# Side chains at the interface between a nanobody and bL27

The target is the bacterial large ribosomal subunit protein bL27: MLLQLQIQLFASKKGAGSTRNGRDSHSKRLGAKLSDGQFAKAGAIIYRQRGTKIHPGFNVGRGGDDTLFAKMSGIIKFEKKHGRKKVSVYLQ

The starting binder is a nanobody: QVQLQESGGGLVQPGGSLRLSCAASGRILSRDAASWFRQAPGKEREFVAVANWDDRRTFYADSVQGRFTVSRDDAKNTVYLQMNSLKPEDTAVYYCAIYLRLSPRRYREYWGQGTQVTVSA

Structure prediction before any mutation:
């Protein structure tokens, strides 16, 4: 399952949290701009949002418009802990 | 083999300015922008700034927003950090770092040796 990373050491509570914006496929809409497991270059935009729907995790920063970006290049991991969603960038 | 070398640090008074350089050898940094980090004594390393060269967006830590600017010179294979309105809280060793994909399954983290910035009256 491509979502196997959600089960790493974190309690997963799936509210209605499926991303249903897959029909857009384009980069200008809110939501994920890069996928779980994908390589992000430093400075790359990972997720656009209004407010903090997804929190910045390891090596991820939050811009002034709540956009999440990679602080350093690495592999993207979307995670869930204690009902909070976060995205991290890990060095391997 | 990639090597990174930071320079441009020093002692400066509050309100002063410095420009740090991160020169790379062994690899052209055209699309592998360096990130800037810093570490003060007794504190953990923290993110400072990064540039996304694809769309020219830059991102900064909240503590330096509006005071620091990242740029680069492709001809010199060098990334710069312009630091203005320096405060004592900016005192730290500053590092540049890159994370390179050497092959589909091999990744390597590269750090410079660091350059000391000291802001004191």
């Amino acid at each position: 399952m491509l979502l196997q990373l959600q089960i790493q050491l974190f309690a997963s509570k799936k509210g209605a949290g499926s991303t249903r914006n897959g029909r857009d496929s384009h980069s200008k809409r809110l939501g994920a701009k890069l996928s779980d497991g994908q390589f992000a270059k430093a400075g790359a935009i990972i997720y656009r949002q209004r407010g903090t729907k997804i929190h910045p995790g390891f090596n991820v920063g939050r811009g002034g418009d709540d956009t999440l970006f990679a602080k350093m290049s690495g592999i993207i991991k979307f995670e869930k802990k204690h009902g909070r969603k976060k995205v991290s960038v890990y060095l391997q | 083999q990639v090597q990174l070398q930071e320079s441009g640090g020093g002692l400066v008074q509050p309100g002063g300015s410095l420009r740090l350089s991160c020169a790379a050898s062994g690899r052209i940094l055209s699309r592998d922008a360096a990130s800037w980090f810093r570490q003060a004594p007794g504190k953990e390393r923290e993110f400072v700034a990064v540039a996304n060269w694809d769309d020219r967006r830059t991102f900064y830590a909240d503590s330096v927003q509006g005071r620091f600017t990242v740029s680069r010179d492709d001809a010199k294979n060098t990334v710069y950090l312009q630091m203005n309105s320096l405060k004592p809280e900016d005192t730290a060793v500053y590092y540049c770092a890159i994370y390179l994909r050497l092959s589909p399954r091999r990744y390597r983290e590269y750090w410079g040796q660091g350059t000391q910035v000291t802001v004191s009256a």

The site centres on two stretches of the target, Lys41 to Ile45 and Phe69 to Ser73, with Arg48 nearby. Mostly loop, it offers hydrophobic side chains, exposed backbone and positive charge. Numbering is sequential along each chain and follows no antibody scheme. All structures and effects on binding here are computed, not measured.

## 1. Positions 52 and 59

This variant puts threonine in place of Asn52, which hydrogen-bonds to the backbone of target Gly43, and serine in place of Phe59, which lies against target Gly43, Ile45 and Phe69. It is predicted to underperform the starting design, which remains the running best. No reliable pose emerges, and either smaller CDR2 side chain may give up useful contact.

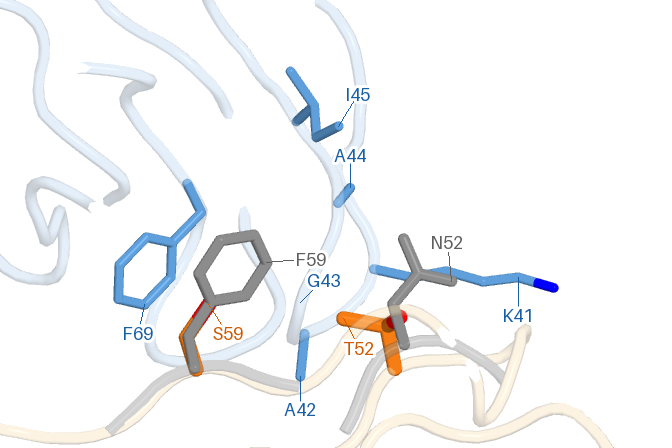
Ser59 and Thr52 (orange) overlay the old side chains (gray) in the earlier pose, near target Gly43, Ile45 and Phe69 (blue). Here and below, any dashes link polar atoms that lie close in one sampled model; some don't hold up in repeat predictions, and the text doesn't count them.

## 2. Positions 31, 50 and 59

The edits are tyrosine in place of Arg31, leucine in place of Val50 and valine in place of Phe59. Arg31 grazes target Lys41, while the other two share target Gly43 and Phe69. Following these edits, the binder is predicted to bind more weakly. Its placement is uncertain, perhaps because the fit around target Phe69 is disturbed.

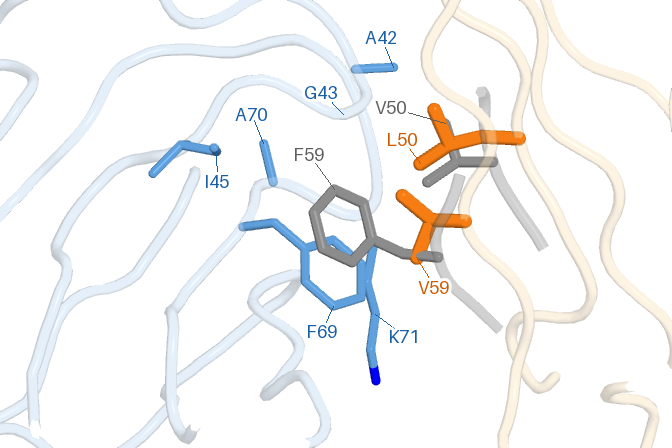
Leu50 and Val59 appear with target Ala42, Gly43 and Phe69.

## 3. Positions 53 and 99

Here phenylalanine stands in place of Trp53, which has no steady partner, and leucine in place of Tyr99, which meets target Phe39, Ser73, Gly74 and Leu91. In the computational screen, the pair is predicted to strengthen binding greatly, and it becomes the running best.

The pose shifts, with Leu99 against target Phe39, Lys41 and Ser73. Target Lys41 gains a salt bridge from binder Asp32 and a hydrogen bond from binder Tyr107, while binder Asn52 bonds to the backbone of target Ala42. A smaller residue at 99 may permit this seating, though neither edit is tested alone.

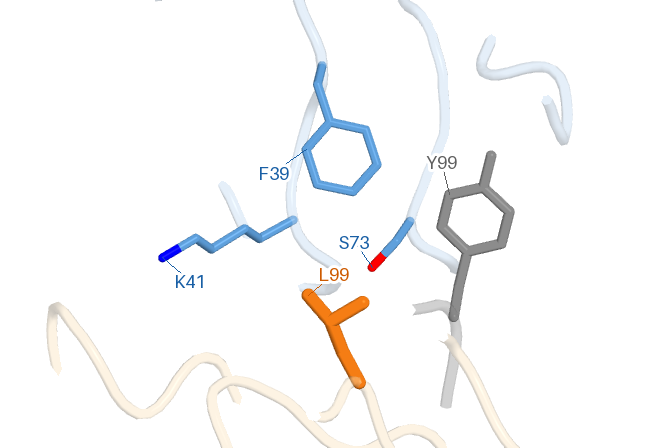
Leu99 appears with target Phe39, Lys41 and Ser73, the old binder overlaid on the new pose.

## 4. Position 55

This variant has glutamate in place of Asp55, which makes no steady contact. With it, the binder is expected to hold the target more firmly, and the edit carries forward. Glu55 brushes target Ala44 and Ile45, and framework Phe37 gains contact with target Lys71. The longer reach may help, although such light contact is a thin explanation.

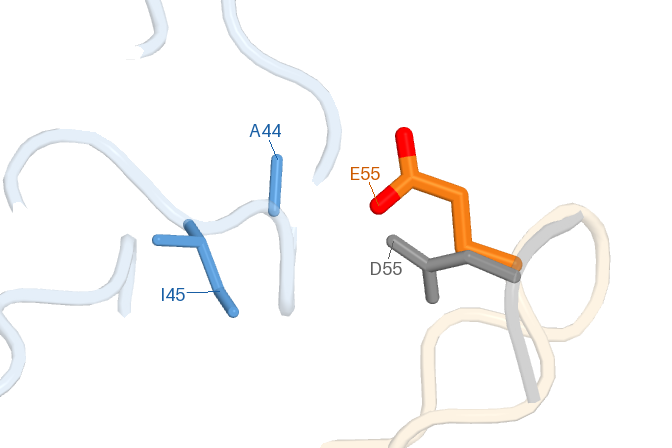
Glu55 appears beside target Ala44 and Ile45.

## 5. Positions 32, 59 and 99

Tyrosine goes in place of Asp32, proline in place of Phe59 and aspartate in place of Leu99. The old residues respectively pair with target Lys41, cover target Phe69, and meet target Phe39, Lys41 and Ser73. What these edits do to predicted binding is weaken it sharply. No dependable pose results, plausibly because a salt bridge and hydrophobic contacts are removed together.

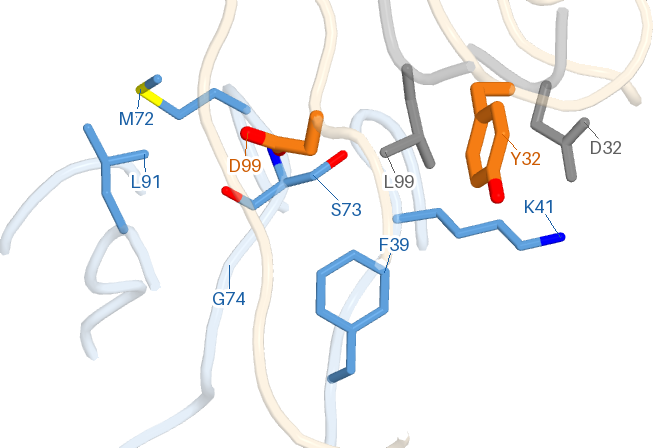
Asp99 and Tyr32 are laid onto the earlier pose near target Phe39, Lys41 and Ser73.

## 6. Positions 52 and 109

The edits are tryptophan in place of Asn52, which bonds to the backbone of target Ala42, and serine in place of Glu109, which touches target Met72 and hydrogen-bonds to target Ser73. This binder is expected to bind far less avidly than the running best. It finds no clear placement. Tryptophan may crowd the target loop, and serine may be too short.

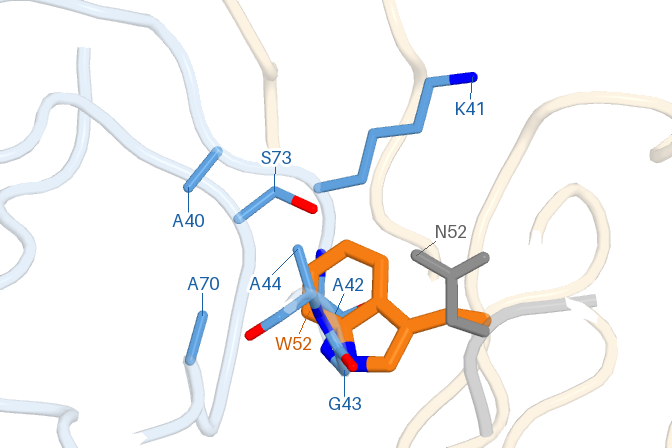
Trp52 is laid onto the earlier pose near target Ala42 and Gly43.

## 7. Positions 35, 57 and 107

Lysine goes in place of Ser35, asparagine in place of Arg57 and leucine in place of Tyr107. Their respective target partners are the Lys71 backbone, Ile45 and Lys41. The binder bearing these edits is predicted to fall far below the running best. Its pose is unresolved, and one possible cause is that lysine cannot fit where serine makes a hydrogen bond.

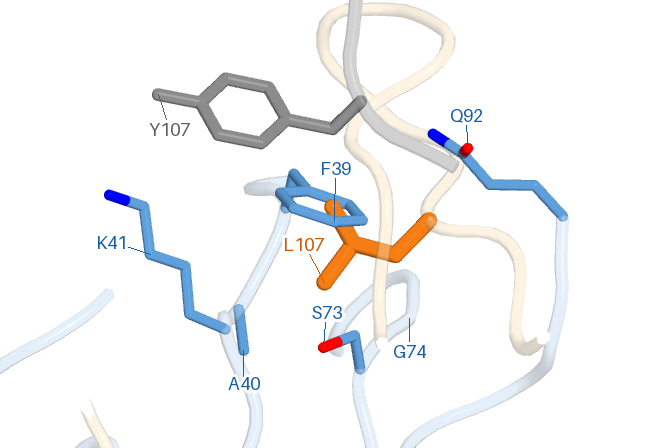
Leu107 is laid onto the earlier pose near target Phe39 and Lys41.

## 8. Positions 57 and 107

This variant has leucine in place of Arg57, which rests on target Ile45 near the like-charged target Arg48, and glutamine in place of Tyr107, which touches target Lys41. Following these edits, predicted binding is about as strong as before, and the running best stays.

Leu57 keeps the Ile45 contact, Gln107 only skims target Phe39 and Lys41, and binder Arg101 approaches that lysine. Relief of one repulsion may be offset by another and by looser packing.

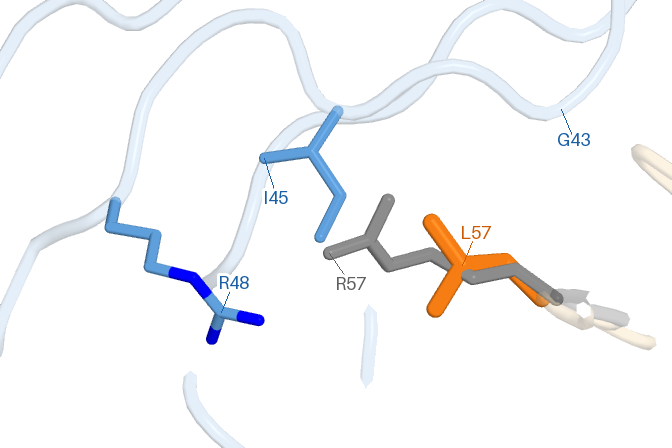
Leu57 appears with target Gly43, Ile45 and Arg48.

## 9. Positions 32, 35 and 107

The edits are glutamine in place of Asp32, asparagine in place of Ser35 and phenylalanine in place of Tyr107. Ser35 bonds to the target's Lys71 backbone, and the others engage target Lys41. The screen predicts much weaker binding. No trustworthy pose remains, possibly because glutamine cannot form the salt bridge or asparagine outgrows the serine's space.

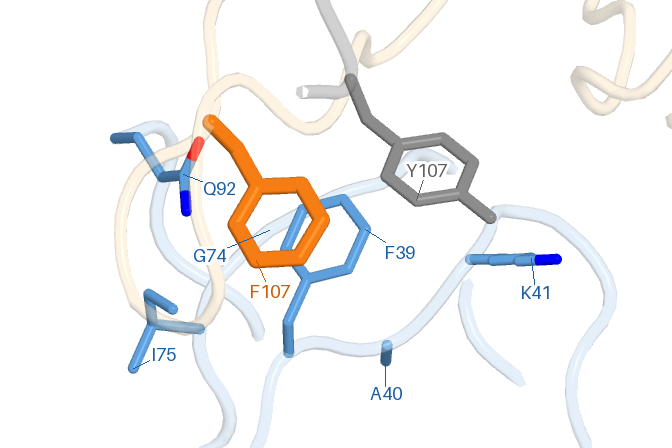
Phe107 is laid onto the earlier pose near target Phe39 and Lys41.

## 10. Positions 33 and 57

Lysine stands in place of Ala33, which touches target Ala42, and isoleucine in place of Arg57, which touches target Ile45. With these, the modelled binder holds the target far less firmly. Its placement is unclear. Added positive charge near target Lys41 may be responsible, but so may the branched isoleucine.

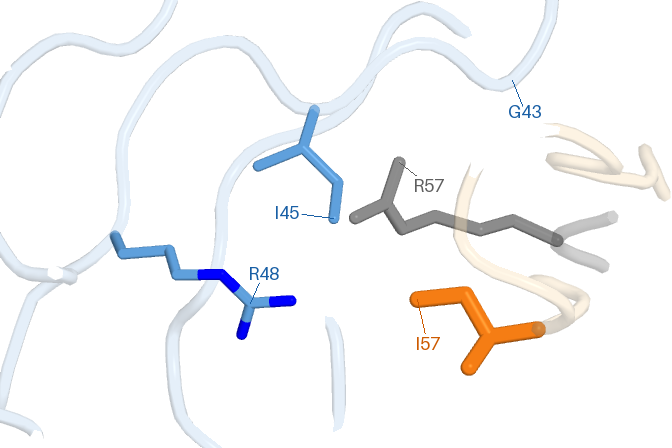
Ile57 appears with target Gly43, Ile45 and Arg48.

## 11. Position 59

The single edit is leucine in place of Phe59, the partner of target Phe69. What it does to predicted binding is weaken it greatly. The binder adopts a different pose, where Leu59 just reaches target Gln8. Hydrophobicity alone seems insufficient, suggesting that the aromatic ring helps seat the binder.

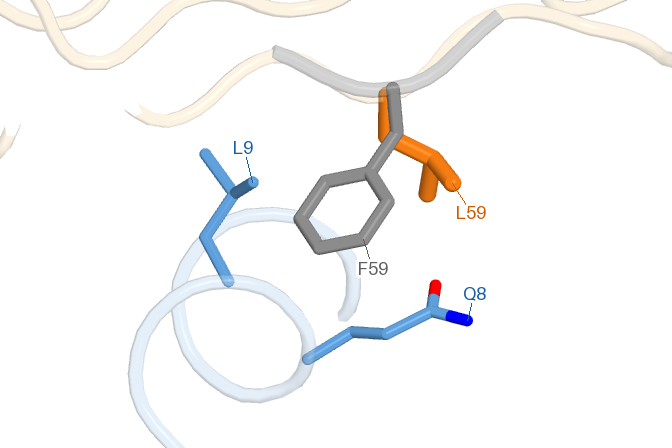
Leu59 appears with target Gln8 and Leu9, the old binder overlaid on the new pose.

## 12. Position 57

Here tyrosine goes in place of Arg57, which lies on target Ile45 near target Arg48. This binder is expected to bind far less avidly than the running best, and it has no convincing pose. Since leucine is tolerated in variant 8, the rigid ring is a likelier cause than the lost charge.

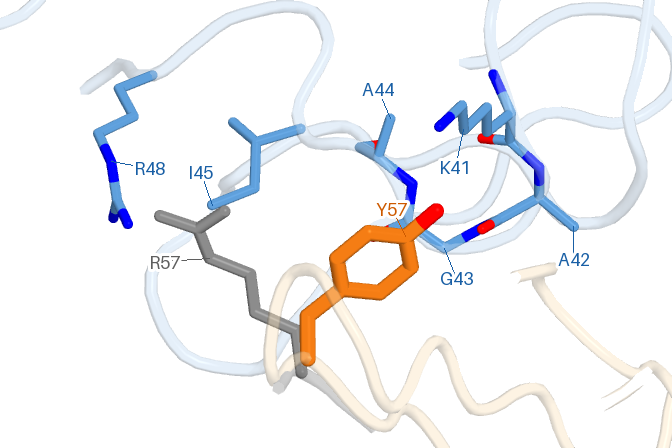
Tyr57 is laid onto the earlier pose near target Ile45 and Arg48.

## 13. Positions 51, 52 and 99

The edits are tryptophan in place of Ala51, phenylalanine in place of Asn52 and tyrosine in place of Leu99. Ala51 grazes target Ala42, Asn52 bonds to its backbone, and Leu99 meets target Phe39, Lys41 and Ser73. The variant is predicted to underperform the running best by a wide margin. It cannot be placed reliably, perhaps because the rings crowd the interface and remove a hydrogen bond.

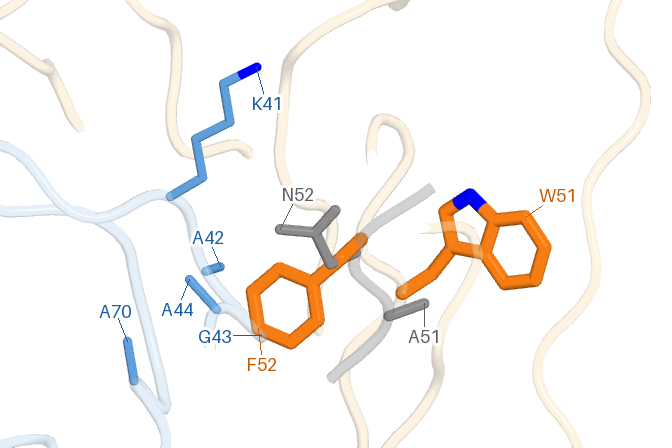
Phe52 and Trp51 are laid onto the earlier pose near target Ala42 and Gly43.

## 14. Positions 31, 54 and 109

Isoleucine goes in place of Arg31, glutamate in place of Asp54 and aspartate in place of Glu109. Arg31 now lacks a steady partner, Asp54 pairs with target Lys41, and Glu109 engages target Met72 and Ser73. Following these edits, the binder is predicted to bind more strongly and becomes the running best.

In a shifted pose, Ile31 has no steady contact and Glu54 keeps the salt bridge. Asp109 loses the hydrogen bonds to Ser73 but stays on Met72, joined by binder Ala97. Closer packing or reduced positive charge may help, but no single edit can be credited.

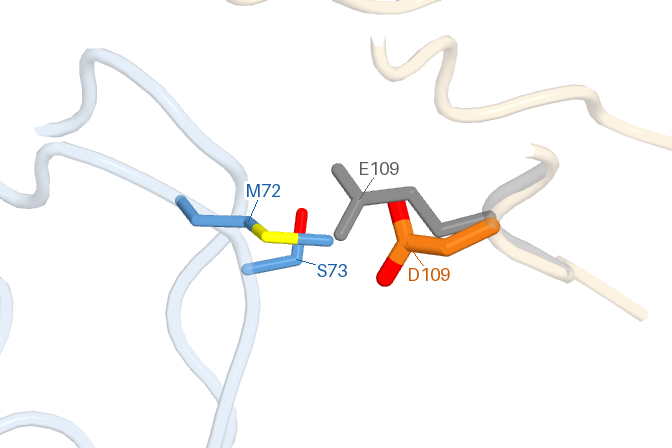
Asp109 appears with target Met72 and Ser73, the old binder overlaid on the new pose.

## 15. Position 105

This variant has glycine in place of Arg105, a CDR3 residue without steady target contact. The screen predicts essentially unchanged binding, and the edit is not kept. Glycine has no partner either, so the position probably lies outside the interface.

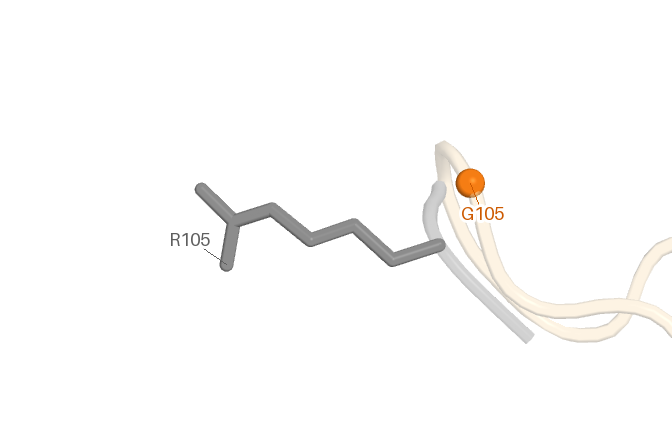
Gly105 appears with no target residue close enough to draw.

## 16. Positions 33 and 109

Phenylalanine goes in place of Ala33, which touches target Ala42, and glutamine in place of Asp109, which touches target Met72. With these, the binder is expected to hold the target about as firmly, and the running best stays.

Phe33 lies against target Lys41, which loses its salt bridges to binder Asp32 and Glu54. Gln109 brushes target Met72 and Ser73, while binder Leu99 regains target Phe39 and Ser73. New packing may compensate for the lost charge pairs.

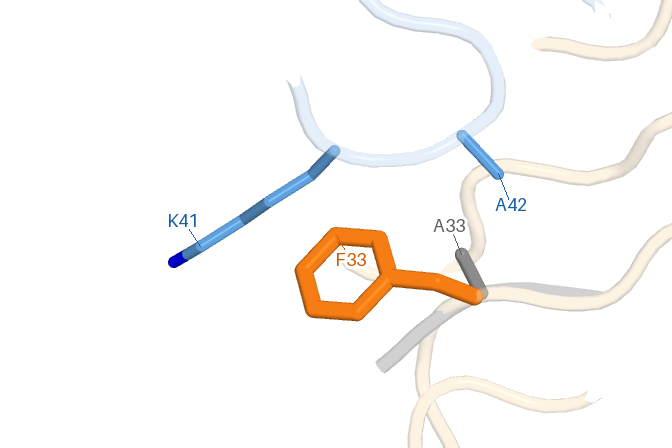
Phe33 appears beside target Lys41 and Ala42.

## What this target wants

The overall best is variant 14, whose confidently modelled interface ranks far above the start. It carries Ile31, Phe53, Glu54, Glu55, Leu99 and Asp109: QVQLQESGGGLVQPGGSLRLSCAASGRILSIDAASWFRQAPGKEREFVAVANFEERRTFYADSVQGRFTVSRDDAKNTVYLQMNSLKPEDTAVYYCAILLRLSPRRYRDYWGQGTQVTVSA

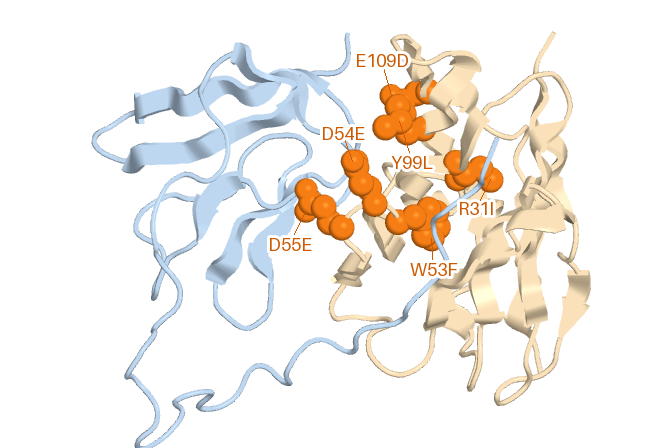
The final complex shows the target in pale blue, the binder in pale orange and side chains changed from the start as orange spheres.

The predictions favor surrounding target Lys41 with acids at binder positions 32 and 54 and packing from Leu99 and Tyr107, although variant 16 suggests that the salt bridges can be traded for other contacts. They favor compact polar residues against the target backbone, with binder Ser35 at Lys71 and binder Asn52 at Ala42. Target Phe69 is covered by binder Phe47, Val50 and Phe59, with direct support for the ring at 59. Target Met72 is met by binder Phe37, Ala97, Asp109 and Trp111.

The clearest things to avoid are leucine at 59 and tyrosine at 57, each predicted to be very costly alone. Larger residues at 35 and 52, and lysine at 33, also look unfavorable, though that evidence comes only from combined edits.